# Fitting a helical minibinder to a Myb/SANT-like domain

How does a binder cover a greasy surface while accommodating the charged and polar groups around it? That is the problem posed by this Myb/SANT-like domain-containing protein from Gossypium, whose helices present leucine, isoleucine and methionine beside arginine, glutamine and tyrosine.

Target sequence: MLEKVLPYAMLKAKPNLELRIRTLKKDWATVYDMLSGKENKKFGWDEHRQMVVAEDAVWNSYINSHKVADQFRHRSFPYYDQLTSIYAKD

Starting minibinder, 67 residues: SLIARVEAMSREEIRDYLNELLEQRRQALAAAGEGKKRAIRRYYRSRIETLTVINIDAVERAEAAAQ

The two are predicted to dock like this:
């Protein structure tokens, strides 16, 4: 009984949790698009640092038209693997 | 109330429950044919998503307090 109710009850008890979920999902999608994009095959994932890695020229070219991605140039995203298991399609 | 009980769960209890759900999903996906995998992911998605984000919030609060 608790298992079926717990996720819904947590959303009711923490009203700002919905916003957190949307923000993390948006952040995940940004990193996922960088790593899976056909034209962006020069982005890599450093599992030790939990960061997107690429040469400066690759970054400069990409963020010119994808400004939101700039936040991940110098910041780790340690939740990427966990969120990929939730959101990635087969 | 149910909400009050859920709010009383420790971070360790939430983490342990999340790990149990992740293992249940992994086992169900490994056993399932391709036609059933989408339903299995959908069944677990809301539960795992909510607990994952709660755990992330807890980690971030602990890190902010350490500054």
């Amino acid at each position: 009984m608790l298992e079926k109710v717990l996720p819904y009850a947590m959303l009711k008890a923490k009203p700002n949790l919905e916003l957190r979920i949307r923000t993390l999902k948006k952040d995940w999608a940004t990193v996922y698009d960088m790593l899976s994009g056909k034209e962006n095959k020069k982005f890599g994932w450093d599992e030790h640092r939990q960061m997107v890695v690429a040469e400066d020229a690759v970054w400069n070219s990409y963020i010119n038209s994808h400004k939101v991605a700039d936040q991940f140039r110098h910041r780790s995203f340690p939740y990427y693997d966990q969120l990929t298991s939730i959101y990635a399609k087969d | 109330s149910l909400i009050a009980r859920v709010e009383a769960m420790s971070r360790e209890e939430i983490r342990d429950y999340l790990n149990e759900l992740l293992e249940q999903r992994r086992q169900a996906l490994a056993a399932a044919g391709e036609g059933k995998k989408r339903a299995i992911r959908r069944y677990y998605r809301s539960r795992i998503e909510t607990l994952t984000v709660i755990n992330i919030d807890a980690v971030e609060r602990a890190e902010a307090a350490a500054q």

All structures and binding outcomes here are computed, not measured. Each trial is compared with the incumbent, the best design up to that point.

## Trial 1: R41S

Does R41S help or harm binding?

Prediction: Neither, really. In binder helix 3, R41 forms a salt bridge with target D90, which the short, neutral serine hardly reaches. That charge pair appears dispensable, and the starting design remains the incumbent.

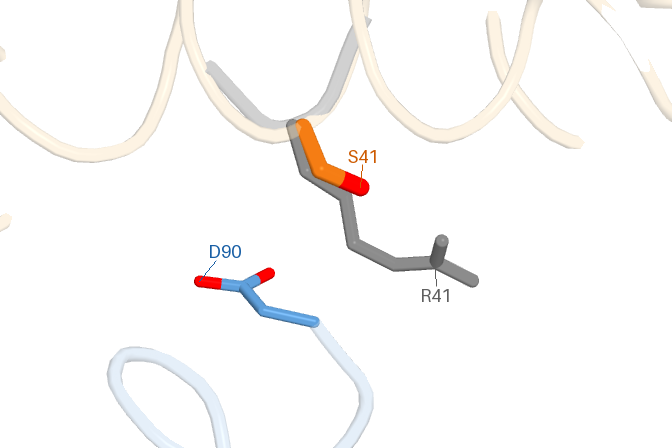
R41S near target D90, with the old binder overlaid on the new pose, the old side chain gray, the new one orange and target residues blue. Dashes in these pictures mark polar contacts in a single prediction; some don't hold up in repeat predictions, and the text doesn't count them.

## Trial 2: I14F

Is the I14F variant a poorer binder than the incumbent?

Prediction: No, it is a better one. This helix 2 position trades a faint contact with target M10 for one with target Q82. The pose shifts: binder E7 gains a salt bridge to target K14 and binder Y43 meets target E3, while binder I3 and V6 lose contacts. The benefit may come from this repositioning. I14F is carried forward.

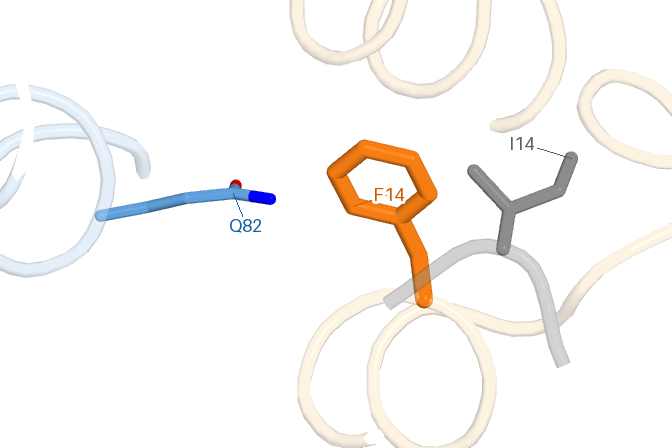
I14F near target Q82, with the old binder overlaid on the new pose.

## Trial 3: E49H

Weaker or stronger: the binder with E49H?

Prediction: Much weaker. In helix 3, E49 lies against target I21 and Y87 and hydrogen-bonds to the latter. Histidine keeps both interactions with that tyrosine but loses the isoleucine, suggesting that the hydrogen bond alone is not enough. The binder keeps E49.

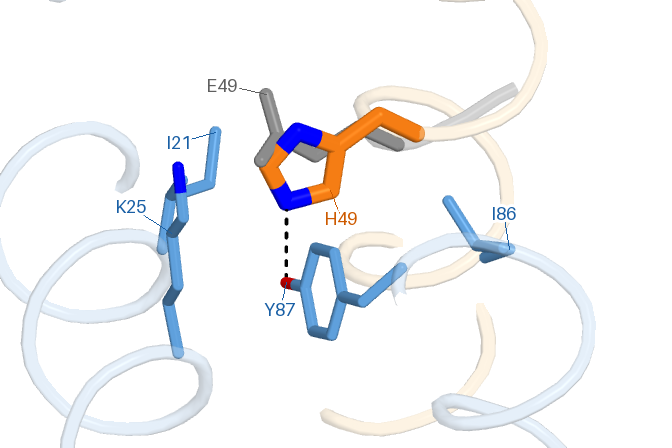
E49H among target I21, K25, I86 and Y87.

## Trial 4: R45Y + L51F + E60I

Does R45Y + L51F + E60I leave binding intact?

Prediction: No, it impairs binding. Along helix 3, Y45 removes a positive charge near target K25 and adds contact with target I86, while binder position 51 still meets target M10. E60I sacrifices a salt bridge to target R20 and a hydrogen bond to target Y79. Those losses are a plausible cause, but no substitution is tested alone. None is kept.

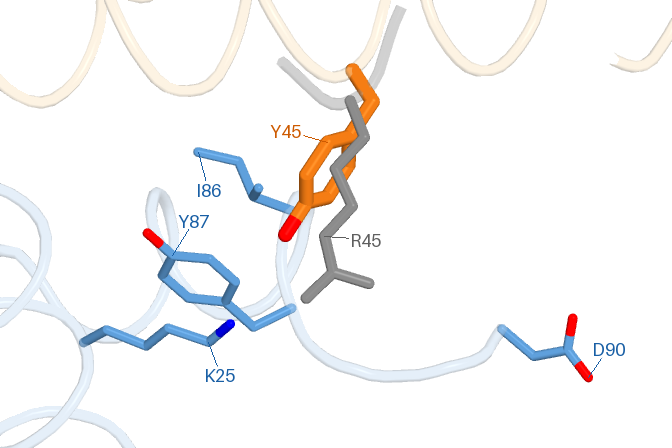
R45Y with target K25, I86, Y87 and D90.

## Trial 5: D57E

Is the D57E variant worth pursuing for binding?

Prediction: Yes, it binds better. Either acid at this helix 3 position forms a salt bridge with target R20, but glutamate also rests against the arginine. Its extra methylene probably allows a closer fit, although binder E60 loses packing with target Y79. D57E joins the incumbent.

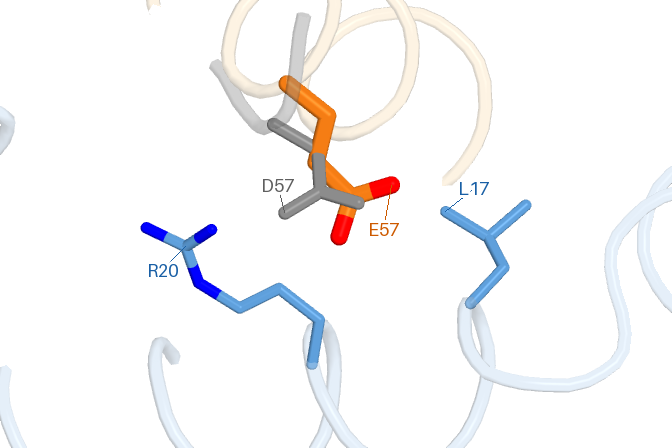
D57E beside target L17 and R20.

## Trial 6: R47L

What is the effect of R47L on binding?

Prediction: Neutral. In helix 3, R47 leans on target L6, whereas leucine only grazes target P7 and M10. Binder R25 also loses its salt bridge to target D90. Added hydrophobicity seems to offer little without close contact, and the incumbent stands.

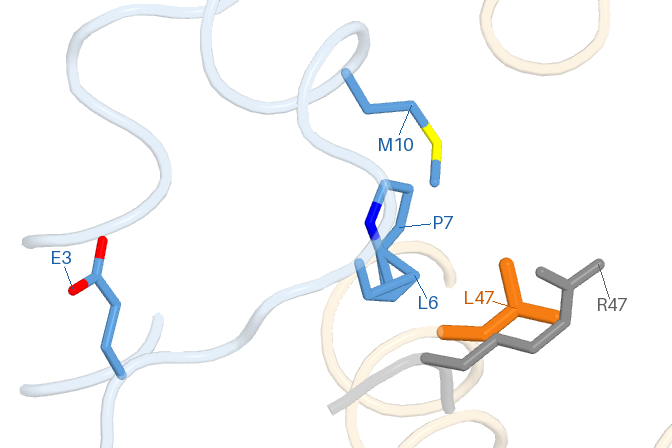
R47L with target E3, L6, P7 and M10.

## Trial 7: T50W

Does T50W help or harm binding?

Prediction: It harms binding. In helix 3, T50 sits against target M10. Tryptophan instead reaches target L11, L17, E18 and I21, while binder I54 loses target K14. The large ring touches more residues but may disturb how the helix seats. The binder keeps T50.

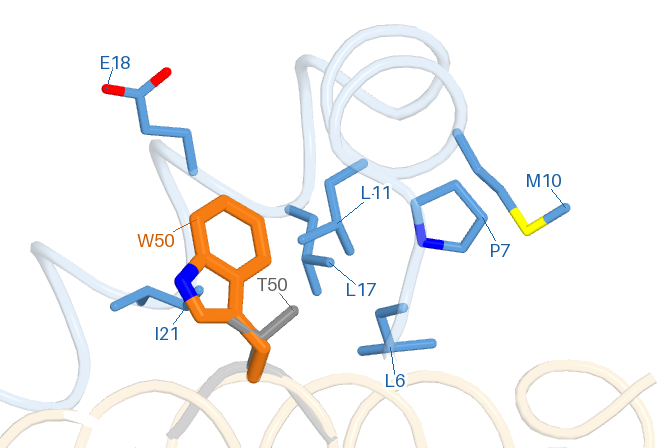
T50W amid target M10, L11, L17, E18 and I21.

## Trial 8: E49Y + L51F + I56S

Is E49Y + L51F + I56S a poorer binder than the incumbent?

Prediction: No, an equivalent one. Binder Y49 keeps the hydrogen bond to target Y87 and exchanges target I21 for L24, K25, L83 and I86. Binder F51 and S56 loosen their contacts with target M10 and Y79, respectively, and the pose shifts, bringing helix 2 against that tyrosine. Gains may offset losses. The set is not kept.

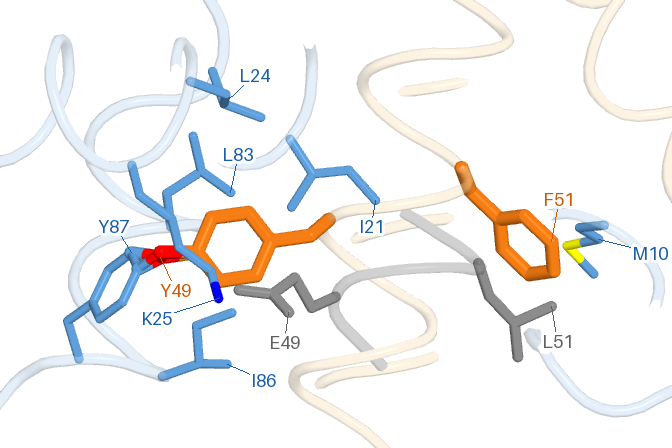
E49Y + L51F with target M10, I21, L24, K25, L83, I86 and Y87.

## Trial 9: V53L

Weaker or stronger: the binder with V53L?

Prediction: Much weaker. In helix 3, V53 nestles among target L17, R20, I21 and L24. Leucine retains only the last two, and binder I54 loses target K14. This hollow apparently suits compact, beta-branched valine better than a longer side chain, so valine stays.

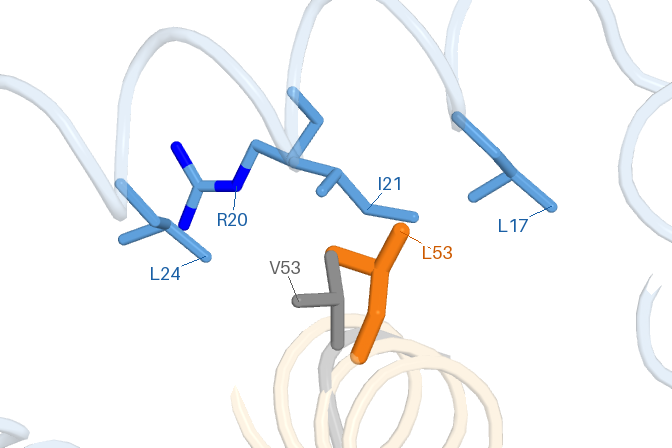
V53L among target L17, R20, I21 and L24.

## Trial 10: I3V

Does I3V leave binding intact?

Prediction: Yes, essentially untouched. Both side chains reach target M10 from helix 1, so isoleucine's extra carbon seems to add little. The incumbent is unchanged.

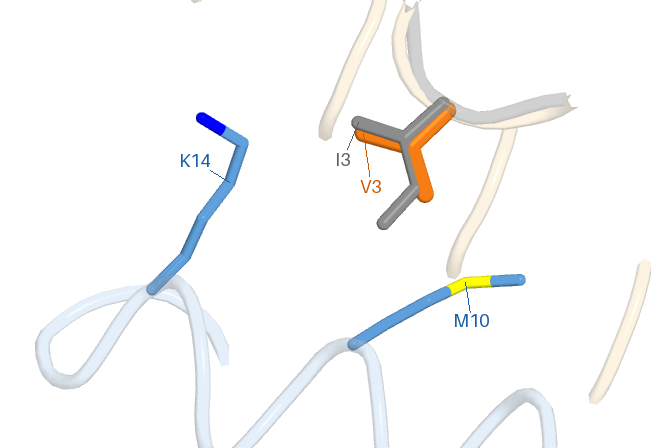
I3V near target M10 and K14.

## Trial 11: A28L + Y44F + R47I

Is A28L + Y44F + R47I worth pursuing for binding?

Prediction: Yes, it binds far better. Position 28 in helix 2 has no lasting target contact before or after. In helix 3, F44 just brushes target L2, where tyrosine had no steady partner, and binder I47 takes over arginine's contact with target L6.

These local contacts do not explain so large a gain. Elsewhere, binder F14, R15 and L18 settle against target Y79, while binder T52 leaves target Q82 and I86 and binder R25 loses target D90. Better seating of helix 2 may be responsible, but no single substitution can take the credit. All three are carried forward.

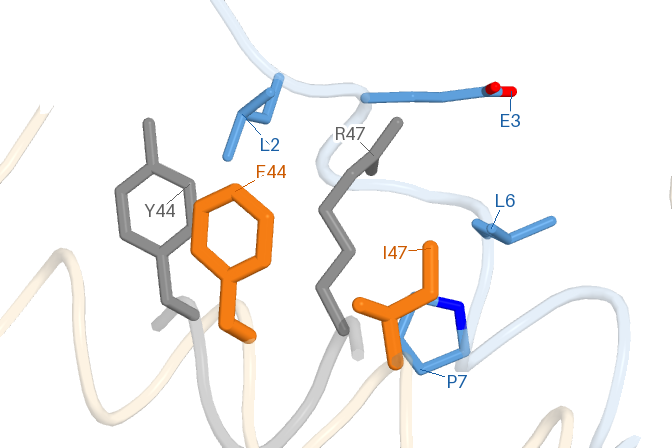
Y44F + R47I with target L2, E3, L6 and P7.

## Trial 12: T52Y

What is the effect of T52Y on binding?

Prediction: Neutral. In helix 3, T52 now touches target L24 and L83. Tyrosine adds target Y79 and a hydrogen bond to the backbone of target P78. However, binder V53 loses target L24 and binder N55 loses its hydrogen bond to target Y79, perhaps cancelling the benefit. Threonine stays.

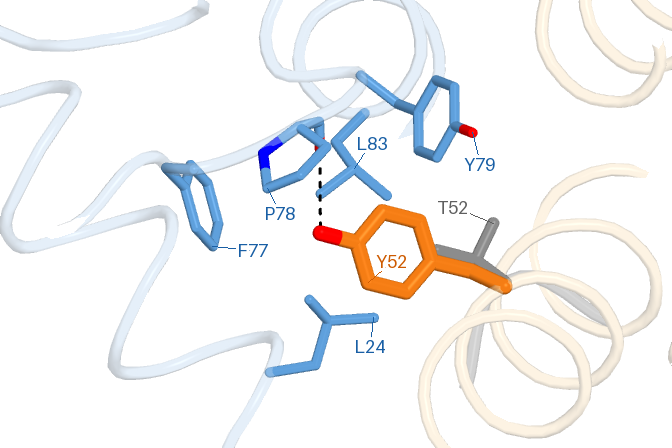
T52Y with target L24, F77, P78, Y79 and L83.

## Trial 13: R15H

Does R15H help or harm binding?

Prediction: Neither, really. Histidine preserves this helix 2 position's contact with target Y79 and adds a hydrogen bond to target Q82. Such a bond may merely replace one to water. The incumbent holds.

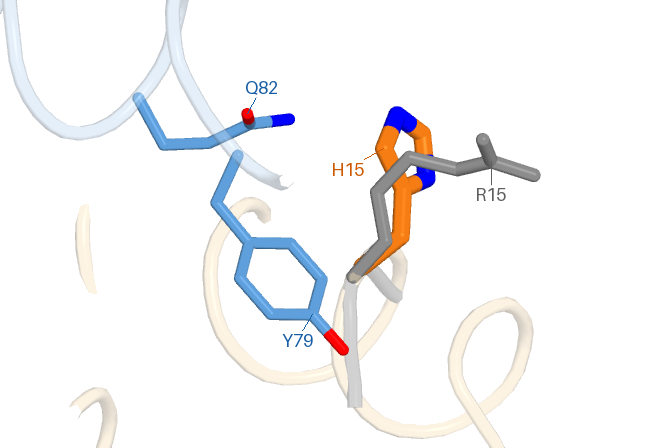
R15H beside target Y79 and Q82.

## Trial 14: I3V

Made on the present incumbent, does I3V give a poorer binder?

Prediction: No, an equivalent one. This time valine loses steady contact with target M10, further suggesting that the contact matters little. The substitution is again left out.

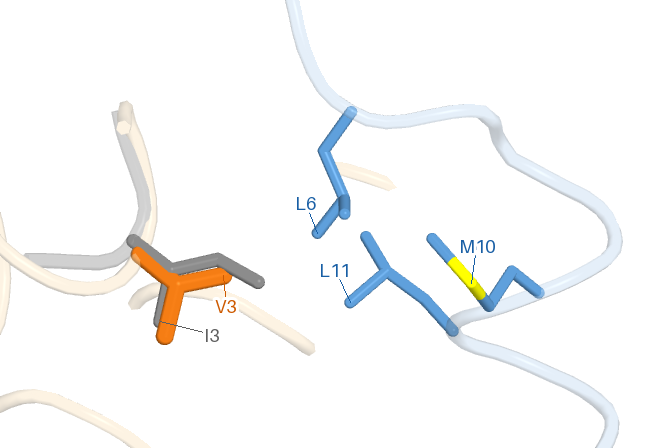
I3V near target L6, M10 and L11.

## Trial 15: R15S + Y43L + T50I

Weaker or stronger: the binder with R15S + Y43L + T50I?

Prediction: Neither. Binder S15 stays against target Y79 and adds hydrogen bonding to target Q82. In helix 3, L43 still touches target E3 but loses the hydrogen bond to its backbone and the contact with target L2. Binder I50 keeps target M10 and adds P7, so modest growth there seems tolerable in this combination. None is kept.

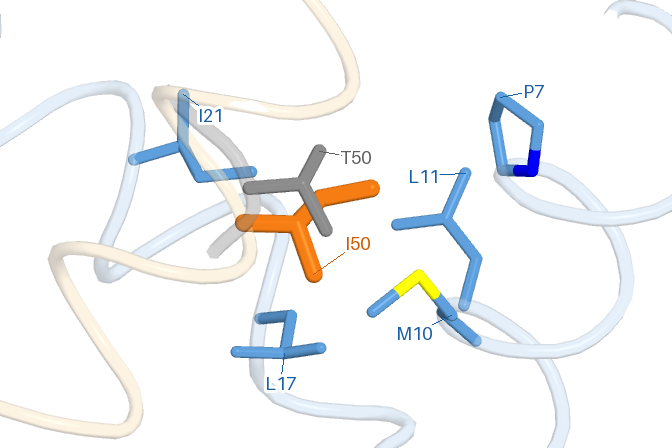
T50I with target P7, M10, L11, L17 and I21.

## Trial 16: D16A + R26K + Y43K

Does D16A + R26K + Y43K leave binding intact?

Prediction: Yes, essentially untouched. Helix 2 positions 16 and 26 make no persistent target contact in either form. Binder K43, like leucine, retains only packing against target E3, so tyrosine's additional contacts appear optional. Elsewhere, binder T52 gains target Y79 and binder I47 loses target L6. The incumbent stays.

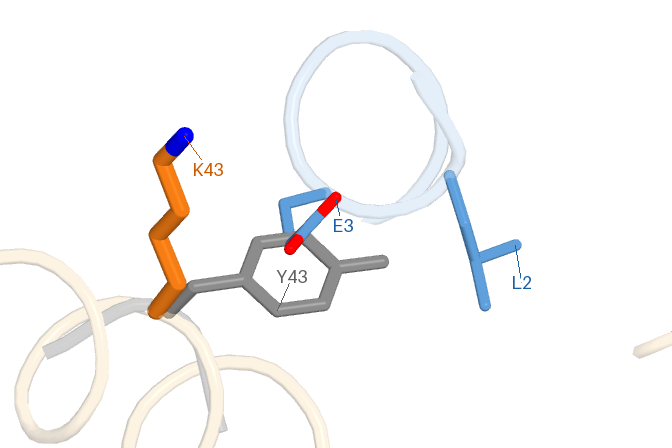
Y43K beside target L2 and E3.

## What this target wants

The best design of the series carries I14F + A28L + Y44F + R47I + D57E. It is predicted to bind far better than the start, and its interface is modelled with confidence.

Final sequence: SLIARVEAMSREEFRDYLNELLEQRRQLLAAAGEGKKRAIRRYFRSIIETLTVINIEAVERAEAAAQ

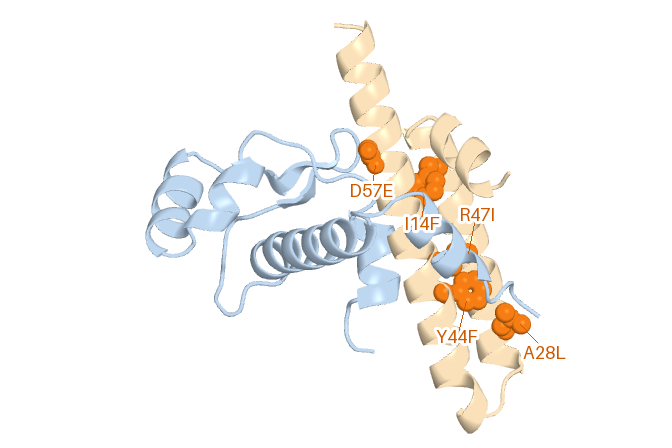
The final complex, with the target pale blue, the binder pale orange and side chains that differ from the start as orange spheres.

The predictions favor a closely fitted helix 3. They want valine at binder position 53, among target L17, R20, I21 and L24, and glutamate at 57 to pair with target R20. Glutamate at 49 spans target I21 and Y87, with tyrosine tolerated there in one combination. A modest side chain at 50 suits target M10.

They also favor F14 and, as a group, L28, F44 and I47 in the binder. In that design, helix 2 lies against target Y79 and Q82, and binder I47 meets target L6. Binder positions 3, 15, 41, 43 and 52 accept the alternatives tried, and extra hydrogen bonds from 15 or 52 bring no predicted gain.

The substitutions to avoid are V53L and E49H above all, then T50W and the combination R45Y + L51F + E60I. At the center of this interface, the predictions favor a side chain of matching length and shape over added bulk.